A binder for this site on a probable acyltransferase has two kinds of chemistry to satisfy at once. The target's strands offer backbone groups that need hydrogen-bond partners, while the surface around them mixes greasy side chains, aromatic rings and scattered charges.

Target sequence: METQYVTLFTDAPLTLDSGATLADVTIAYETYGELSPNRDNAILVCHALSGTAHAAGYHSPESRKPGWWDHYIGPGKPFDTDRFFVISSNNIGGCNGTTGPSSINPETGRPWGLKFPMITIGDIVRAQHALVEFLGVKKLLCVAGGSMGGMQAAQWALDYPEQVASCVCIAATPRLSAQNIAFNAVARQAIMADPHFNGGDYYDLPGDPEPRQRPANGLALARMMAHITYLSEQGLHEKFGRRLQDRESLSYGFETDFAVESYLMYQGSKFVHQFDANTYLYITKAMEYFDPFPPPKRPPDAWPHATPNSWS

Starting design, a 66-residue minibinder: MPEIIRITVRAGPDSPVYIDLLVILNDGSKLDDILSEDDLKEIARQYFRERYPGYDNPEIVEIRRF

This is the structural model for those sequences.
Amino acid sequence: METQYVTLFTDAPLTLDSGATLADVTIAYETYGELSPNRDNAILVCHALSGTAHAAGYHSPESRKPGWWDHYIGPGKPFDTDRFFVISSNNIGGCNGTTGPSSINPETGRPWGLKFPMITIGDIVRAQHALVEFLGVKKLLCVAGGSMGGMQAAQWALDYPEQVASCVCIAATPRLSAQNIAFNAVARQAIMADPHFNGGDYYDLPGDPEPRQRPANGLALARMMAHITYLSEQGLHEKFGRRLQDRESLSYGFETDFAVESYLMYQGSKFVHQFDANTYLYITKAMEYFDPFPPPKRPPDAWPHATPNSWS
Amino acid sequence: MPEIIRITVRAGPDSPVYIDLLVILNDGSKLDDILSEDDLKEIARQYFRERYPGYDNPEIVEIRRF
């Protein structure tokens, strides 16, 4: 399995929902299975916040982890690669091969940092649409994704209804709650308050004698907060309860005592080696802005209770 | 006019935890042409396994069409 790259919007820039433009967008993608002669078996899978283009299989025999949906994509699996041509790409604004804040800004010769334009789920879908056309697919059999990937799938149905036969949104909300937005806001403050954030200018430059320090502590805190929101209070209690980790009594200090504390510390520390703090800022804003329902109506908090009016 | 289906899956028989799969079908498309009921259960099983260890017998409890 190998990540492929294509640069699109070279003749005409991508116009973003903000009104800004983005030219020469490089998209990292992977494909699994074979496109049929009639080009009618293509499925697009959309990753969530921390995902990549690598959705299935192993890059090499030495790789420790398969793709993020390896359980779902492959021969005889739900997205059966004996039947389907599966496409996965890293999102614009991401940090895993597609143009994002860590990419070089052609006007300055330096990483974009916070000069990178704000993006929306709609912008992510427009870039995916360009990739799908580049691959020679005029109509997708399905667009599928979970969480933020589900927002992308829903956006496909809204923006390109004649070019998608079906969409599958897995465990996605139609929009973030006020509480979700609040947690994201605190997470972004943790990143921006990190002493090493430096206004988003923390990337190594050619010719630097030493690696720059990154806002690792802020990013770890952001990830810890995200993991609190992944589970309900009931789910956290069922998973962890009040069990101690590797001790029989309370420390009576500021050491980690409880299993849930150890879990969060592990998740935070692991994440900082695999993700970019600026991307976290951009993608959380994109998710908060996603609202598939027409104003001024009060939209539902969950899909089970309503569908967007434009679909009825 | 798209057909819109919400499939609600419970993590296990006594669990208060559910997920929804929202399916949008255009142009007379059928979900079974892409994902079987067994495929949906497998997707839900892996989702719960990642978040709620020990929940490995998911159950479809509602299919609603709009």

Binding has not been measured, and every structure and outcome here is a computed prediction.

At the start, the binder's second strand runs along the target, with Asp20, Leu22 and Ile24 pairing through their backbones with target Ala171, Cys169 and Cys167. A binder loop and helix cover target Tyr72, Pro78 and Phe79. Each round alters the parent, meaning the best design so far, and is compared with it.

What does Val23Met/Tyr55His do to the starting design? It ranks far worse and is dropped. On the binder's second strand, methionine only grazes the target, much as valine does, and loop residue His55 keeps the tyrosine's hydrogen bond to target Glu238. The binder shifts, however, and its Ile19 loses contact with target Ala171. The local contacts do not explain so large a loss, and neither change can be singled out.

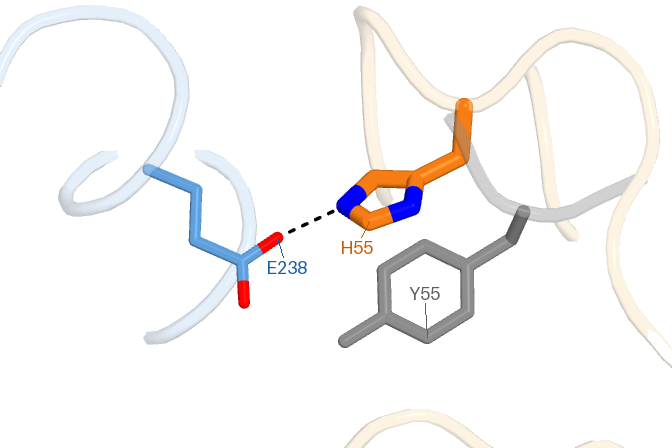
Tyr55His is shown beside target Glu238, with the old side chain gray, the new one orange and the target residue blue. Each close-up shows one of several predicted models, with close polar atoms joined by dashes; the text follows the consensus of the predictions, so the two can differ.

How does Met1Gly, at the binder's N-terminus, fare? Predicted affinity is essentially unchanged, so the parent stays. Methionine rests against target Ser312, whereas glycine finds no lasting partner, which suggests that this terminal contact is worth little.

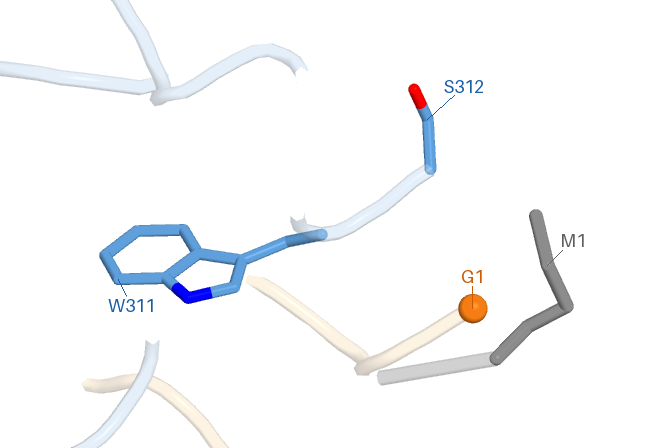
Met1Gly appears with target Trp311 and Ser312.

What follows from Ile24Leu, in the pairing strand? The design ranks level with the parent and is not kept. Leucine retains the backbone bond and packing with target Cys167 but gives up target Ala157 and Trp311. The binder also moves, bringing its Arg51 against target Tyr230 and Ser232, so gains there may offset the losses.

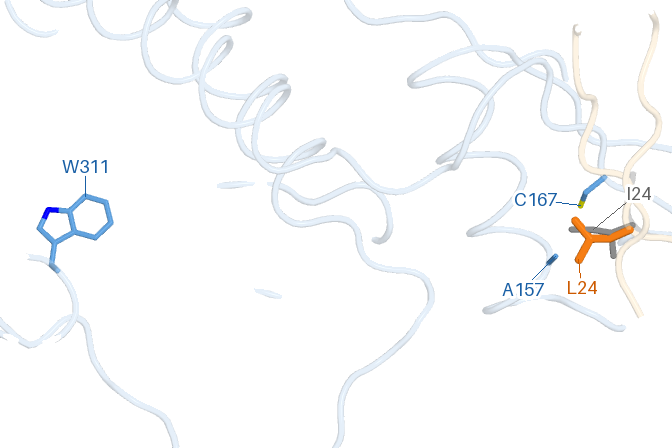
Ile24Leu is drawn with target Ala157, Cys167 and Trp311.

And Leu22Val, on the same face of that strand? This change is expected to leave affinity about where it is, and the parent stands. As the binder shifts, the shorter side chain stops packing against target Cys169 but still reaches target Trp303. The backbone bond to Cys169 survives and may be what matters most here.

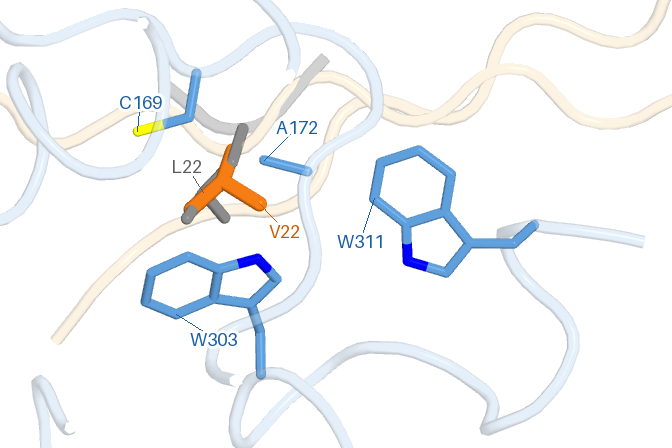
Leu22Val is shown among target Cys169, Ala172, Trp303 and Trp311.

What happens with Leu21Pro, one residue earlier? It is predicted to destabilize the complex severely and is discarded. Leucine lies against target Ile170, but proline makes only glancing contacts. The binder moves, and its Asp20 loses the backbone bond to target Ala171. Proline's ring restricts the backbone and suits strands poorly, so the change probably costs both hydrophobic packing and pairing geometry.

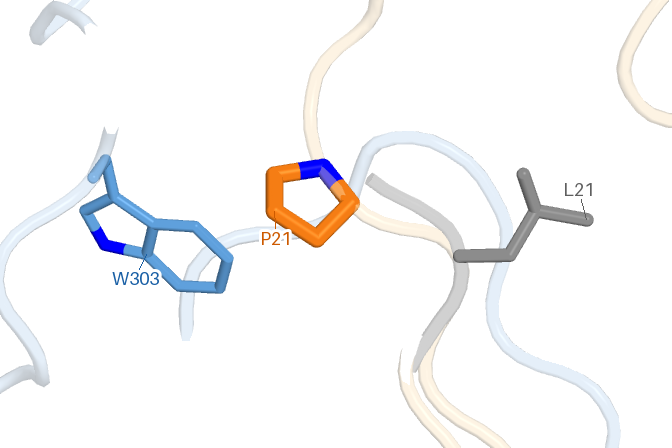
Leu21Pro appears with target Trp303, the old binder overlaid on the new pose.

Where does Arg6Leu/Leu22Glu leave the design? It ranks about the same, and neither change is carried forward. In the binder's first strand, Arg6 only brushes target Trp303 and His305, and leucine makes no steady contact. Glu22 loses the packing against target Cys169 and Trp303 but keeps the backbone bond. Together with the valine result, this suggests that position 22 contributes mainly through its backbone, although new packing on target Val168 by its neighbours may compensate.

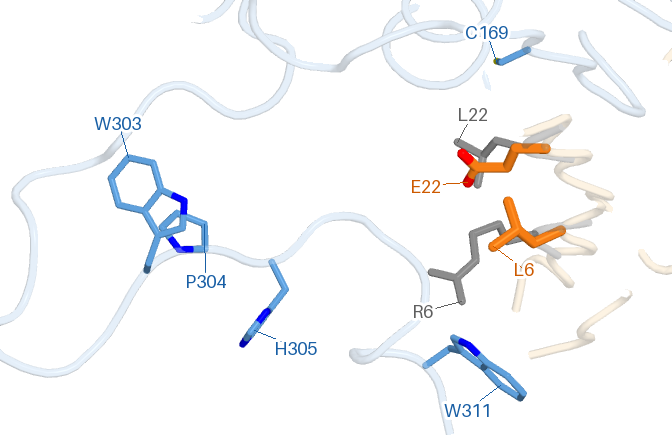
Arg6Leu/Leu22Glu is drawn with target Cys169, Trp303, Pro304, His305 and Trp311.

What comes of Leu25Ile, at the end of the pairing strand? It is expected to enhance affinity, and this design becomes the parent. Both side chains merely skim target Ala165 and Ser166, so direct contacts do not explain the gain. Elsewhere, binder Leu21 and Val23 settle against target Val168, and binder Tyr47 against target Gly146, while a few other contacts lapse. Isoleucine branches close to the backbone and favors strands, which may help seat this one.

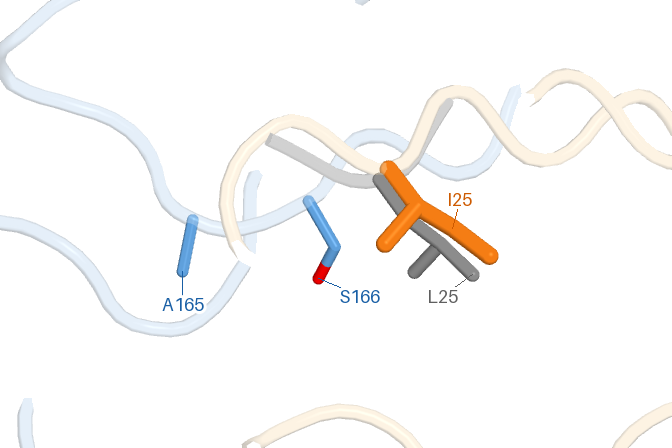
Leu25Ile is shown beside target Ala165 and Ser166.

How does the new parent respond to Tyr47Leu/Tyr52Phe? The pair is expected to reduce affinity sharply and is rejected. Tyr47, on the binder's helix, packs against target Gly146 and Ile170, hydrogen-bonds to the backbone of target Ser147, and bonds through its own backbone to target Tyr72. Leucine keeps only the Gly146 contact. In the following loop, Phe52 makes fuller contact with target Tyr230 than tyrosine does. Position 47 is therefore the likelier cause, though this round does not isolate it.

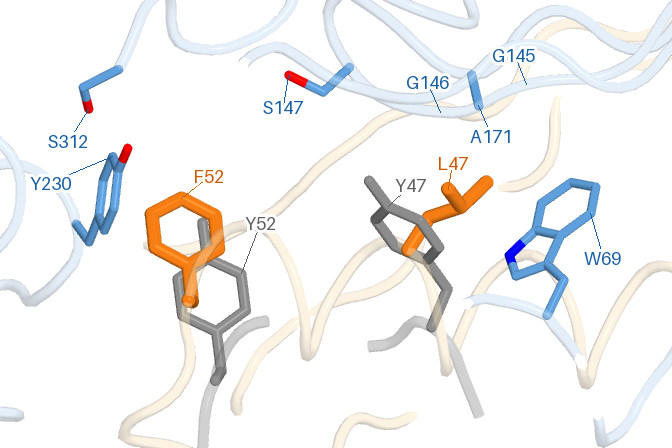
Tyr47Leu/Tyr52Phe appears with target residues including Gly146, Ser147, Ala171 and Tyr230.

What about Tyr47Trp on its own? It ranks far worse, so tyrosine stays. Tryptophan leans on target Ala171 but loses the tyrosine's hydrogen bonds and packing partners, and binder Leu21 and Val23 come away from target Val168. An aromatic ring alone seems insufficient, as the site apparently suits tyrosine's size and hydroxyl.

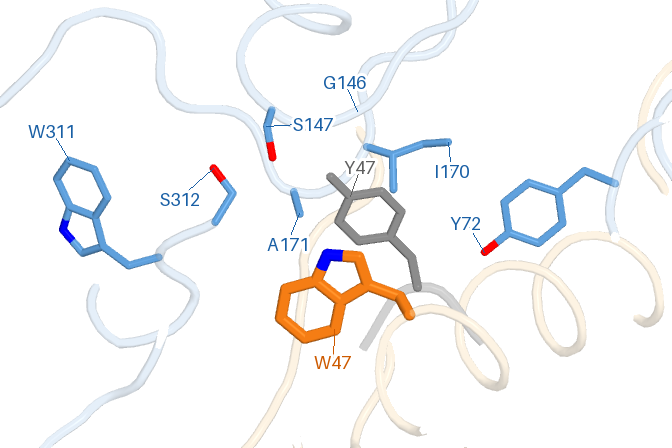
Tyr47Trp is drawn with target residues including Tyr72, Gly146, Ser147, Ile170 and Ala171.

What is the effect of Met1His/Tyr47Leu? The complex is predicted to be strongly destabilized, and the parent is retained. Neither residue at binder position 1 holds a steady contact. Leu47 touches target Ile170 but again lacks the bonds to target Ser147 and Tyr72. Since position 1 tolerates glycine, losing the tyrosine is the probable cause.

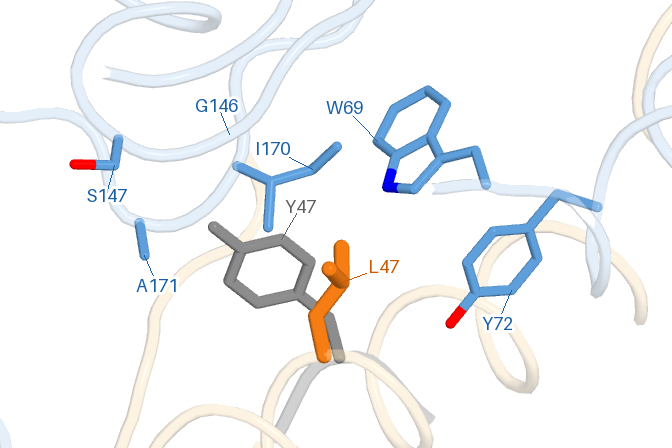
Tyr47Leu is shown among target Trp69, Tyr72, Gly146, Ser147, Ile170 and Ala171.

How does Ile4Gln/Glu50Asp compare? It ranks alongside the parent and is set aside. In the first strand, Gln4 trades isoleucine's contact with target Trp311 for packing against target Pro300 and Ala302, plus hydrogen bonds to the target backbone at Asp301 and Ala302. On the helix, either acid at position 50 scarcely reaches target His71 and Tyr72. New hydrogen bonds need not bring a net gain, perhaps because they replace bonds to water.

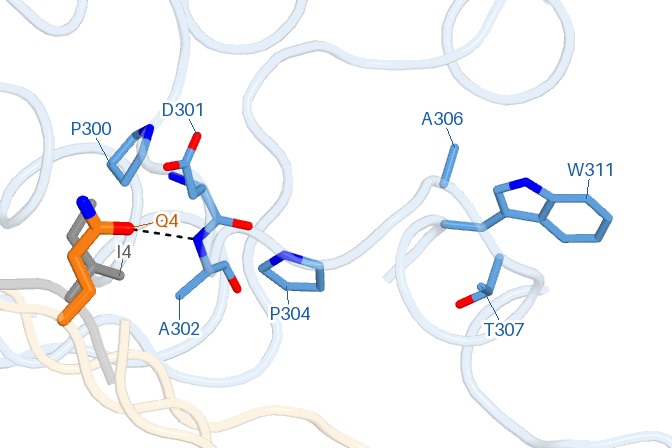
Ile4Gln appears with target residues including Pro300, Asp301, Ala302 and Trp311.

What does Arg51Phe do at the end of the helix? It is expected to reduce affinity greatly and is dropped. Both side chains lie against target Tyr230, but only arginine can donate a hydrogen bond to that residue's backbone. Binder Val23 also loses target Val168. Packing alone apparently cannot replace this polar link.

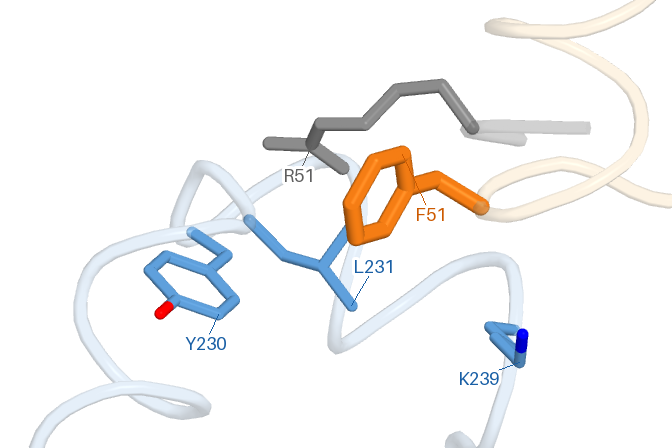
Arg51Phe is drawn with target Tyr230, Leu231 and Lys239, the old binder overlaid on the new pose.

How does Leu35Phe/Gln46Leu turn out? The pair is predicted to stabilize the complex, and both changes join the parent. In the binder's loop, Phe35 keeps target Phe79 and exchanges target Pro78 for Cys142. On the helix, Leu46 adds target His71 to glutamine's contact with target Tyr72, and binder Glu50 gains a hydrogen bond to Tyr72. More nonpolar surface plausibly suits this ring-rich patch, but the credit cannot be divided between the changes.

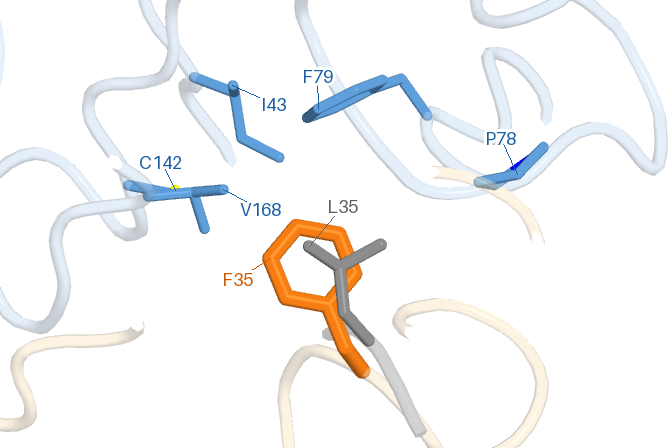
Leu35Phe is shown among target Ile43, Pro78, Phe79, Cys142 and Val168.

What results from Leu21Lys/Glu42Gln? The design ranks far worse and is discarded. Helix position 42 touches target Pro78 either way, but Lys21 loses leucine's packing against target Val168 and Ile170. The strand appears to slip by one residue, with binder Lys21 now pairing with target Ala171 and binder Val23 with target Cys169. The cost of burying a charge could drive that slip, although the lysine is not tested alone.

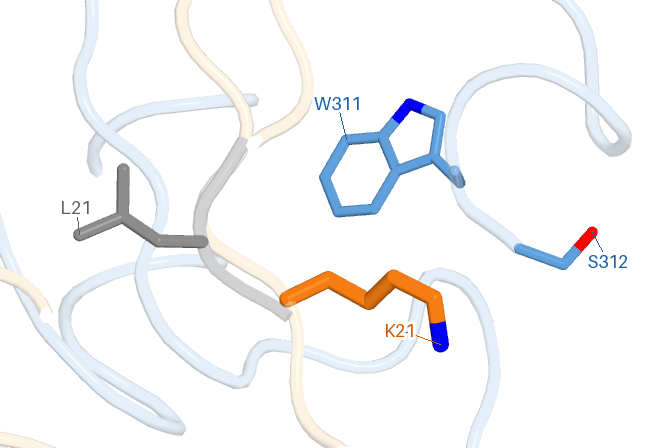
Leu21Lys appears with target Trp311 and Ser312, the old binder overlaid on the new pose.

What does Asp39Val bring, early in the helix? Predicted stability hardly moves, and the parent stays. Both side chains rest on target Pro78, so the charge seems dispensable. Elsewhere, binder Phe35 gains contact with target Ile43, while the backbone of binder Ile34 loses its bond to target Arg83.

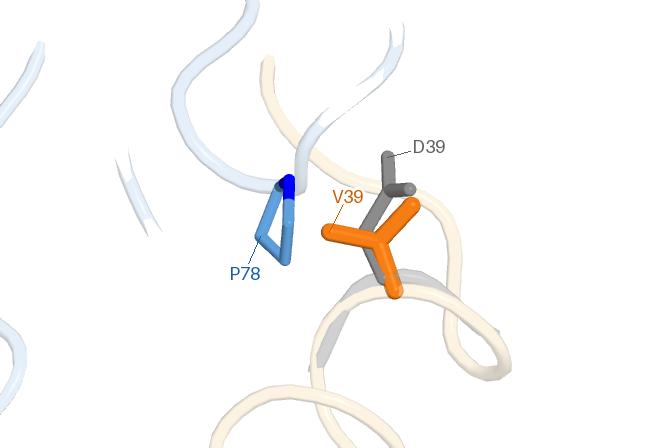
Asp39Val is drawn beside target Pro78.

The best design overall carries Leu25Ile/Leu35Phe/Gln46Leu. It ranks better than the start, and its interface is predicted with confidence.

Final sequence: MPEIIRITVRAGPDSPVYIDLLVIINDGSKLDDIFSEDDLKEIARLYFRERYPGYDNPEIVEIRRF

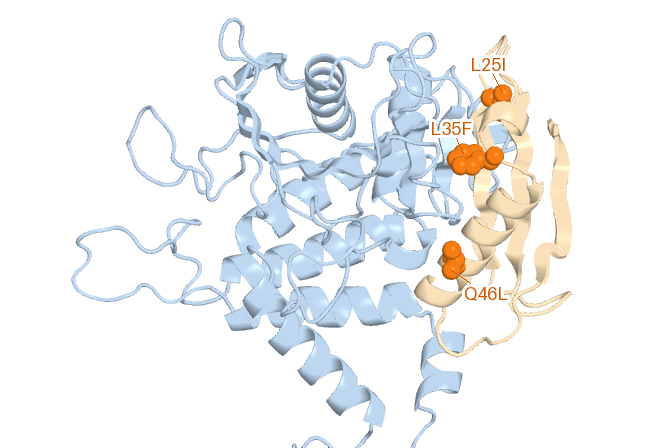
The whole final complex is shown with the target pale blue, the binder pale orange and the side chains of Leu25Ile/Leu35Phe/Gln46Leu as orange spheres.

Against this target, the predictions favor a binder strand that pairs through its backbone at positions 20, 22 and 24, with nonpolar Leu21 and Val23 over the patch formed by target Val168 and Ile170, and isoleucine at 25. On the helix, they favor Tyr47 and Arg51, which both combine packing with a hydrogen bond to the target backbone. Binder Phe35 and Leu46, taken together, suit the surface around target His71, Tyr72 and Phe79.

Binder positions 1, 4, 6, 22, 24, 39 and 50 appear more forgiving. The predictions argue against proline or, probably, a charge at 21, leucine or tryptophan at 47, phenylalanine at 51, and the combination Val23Met/Tyr55His.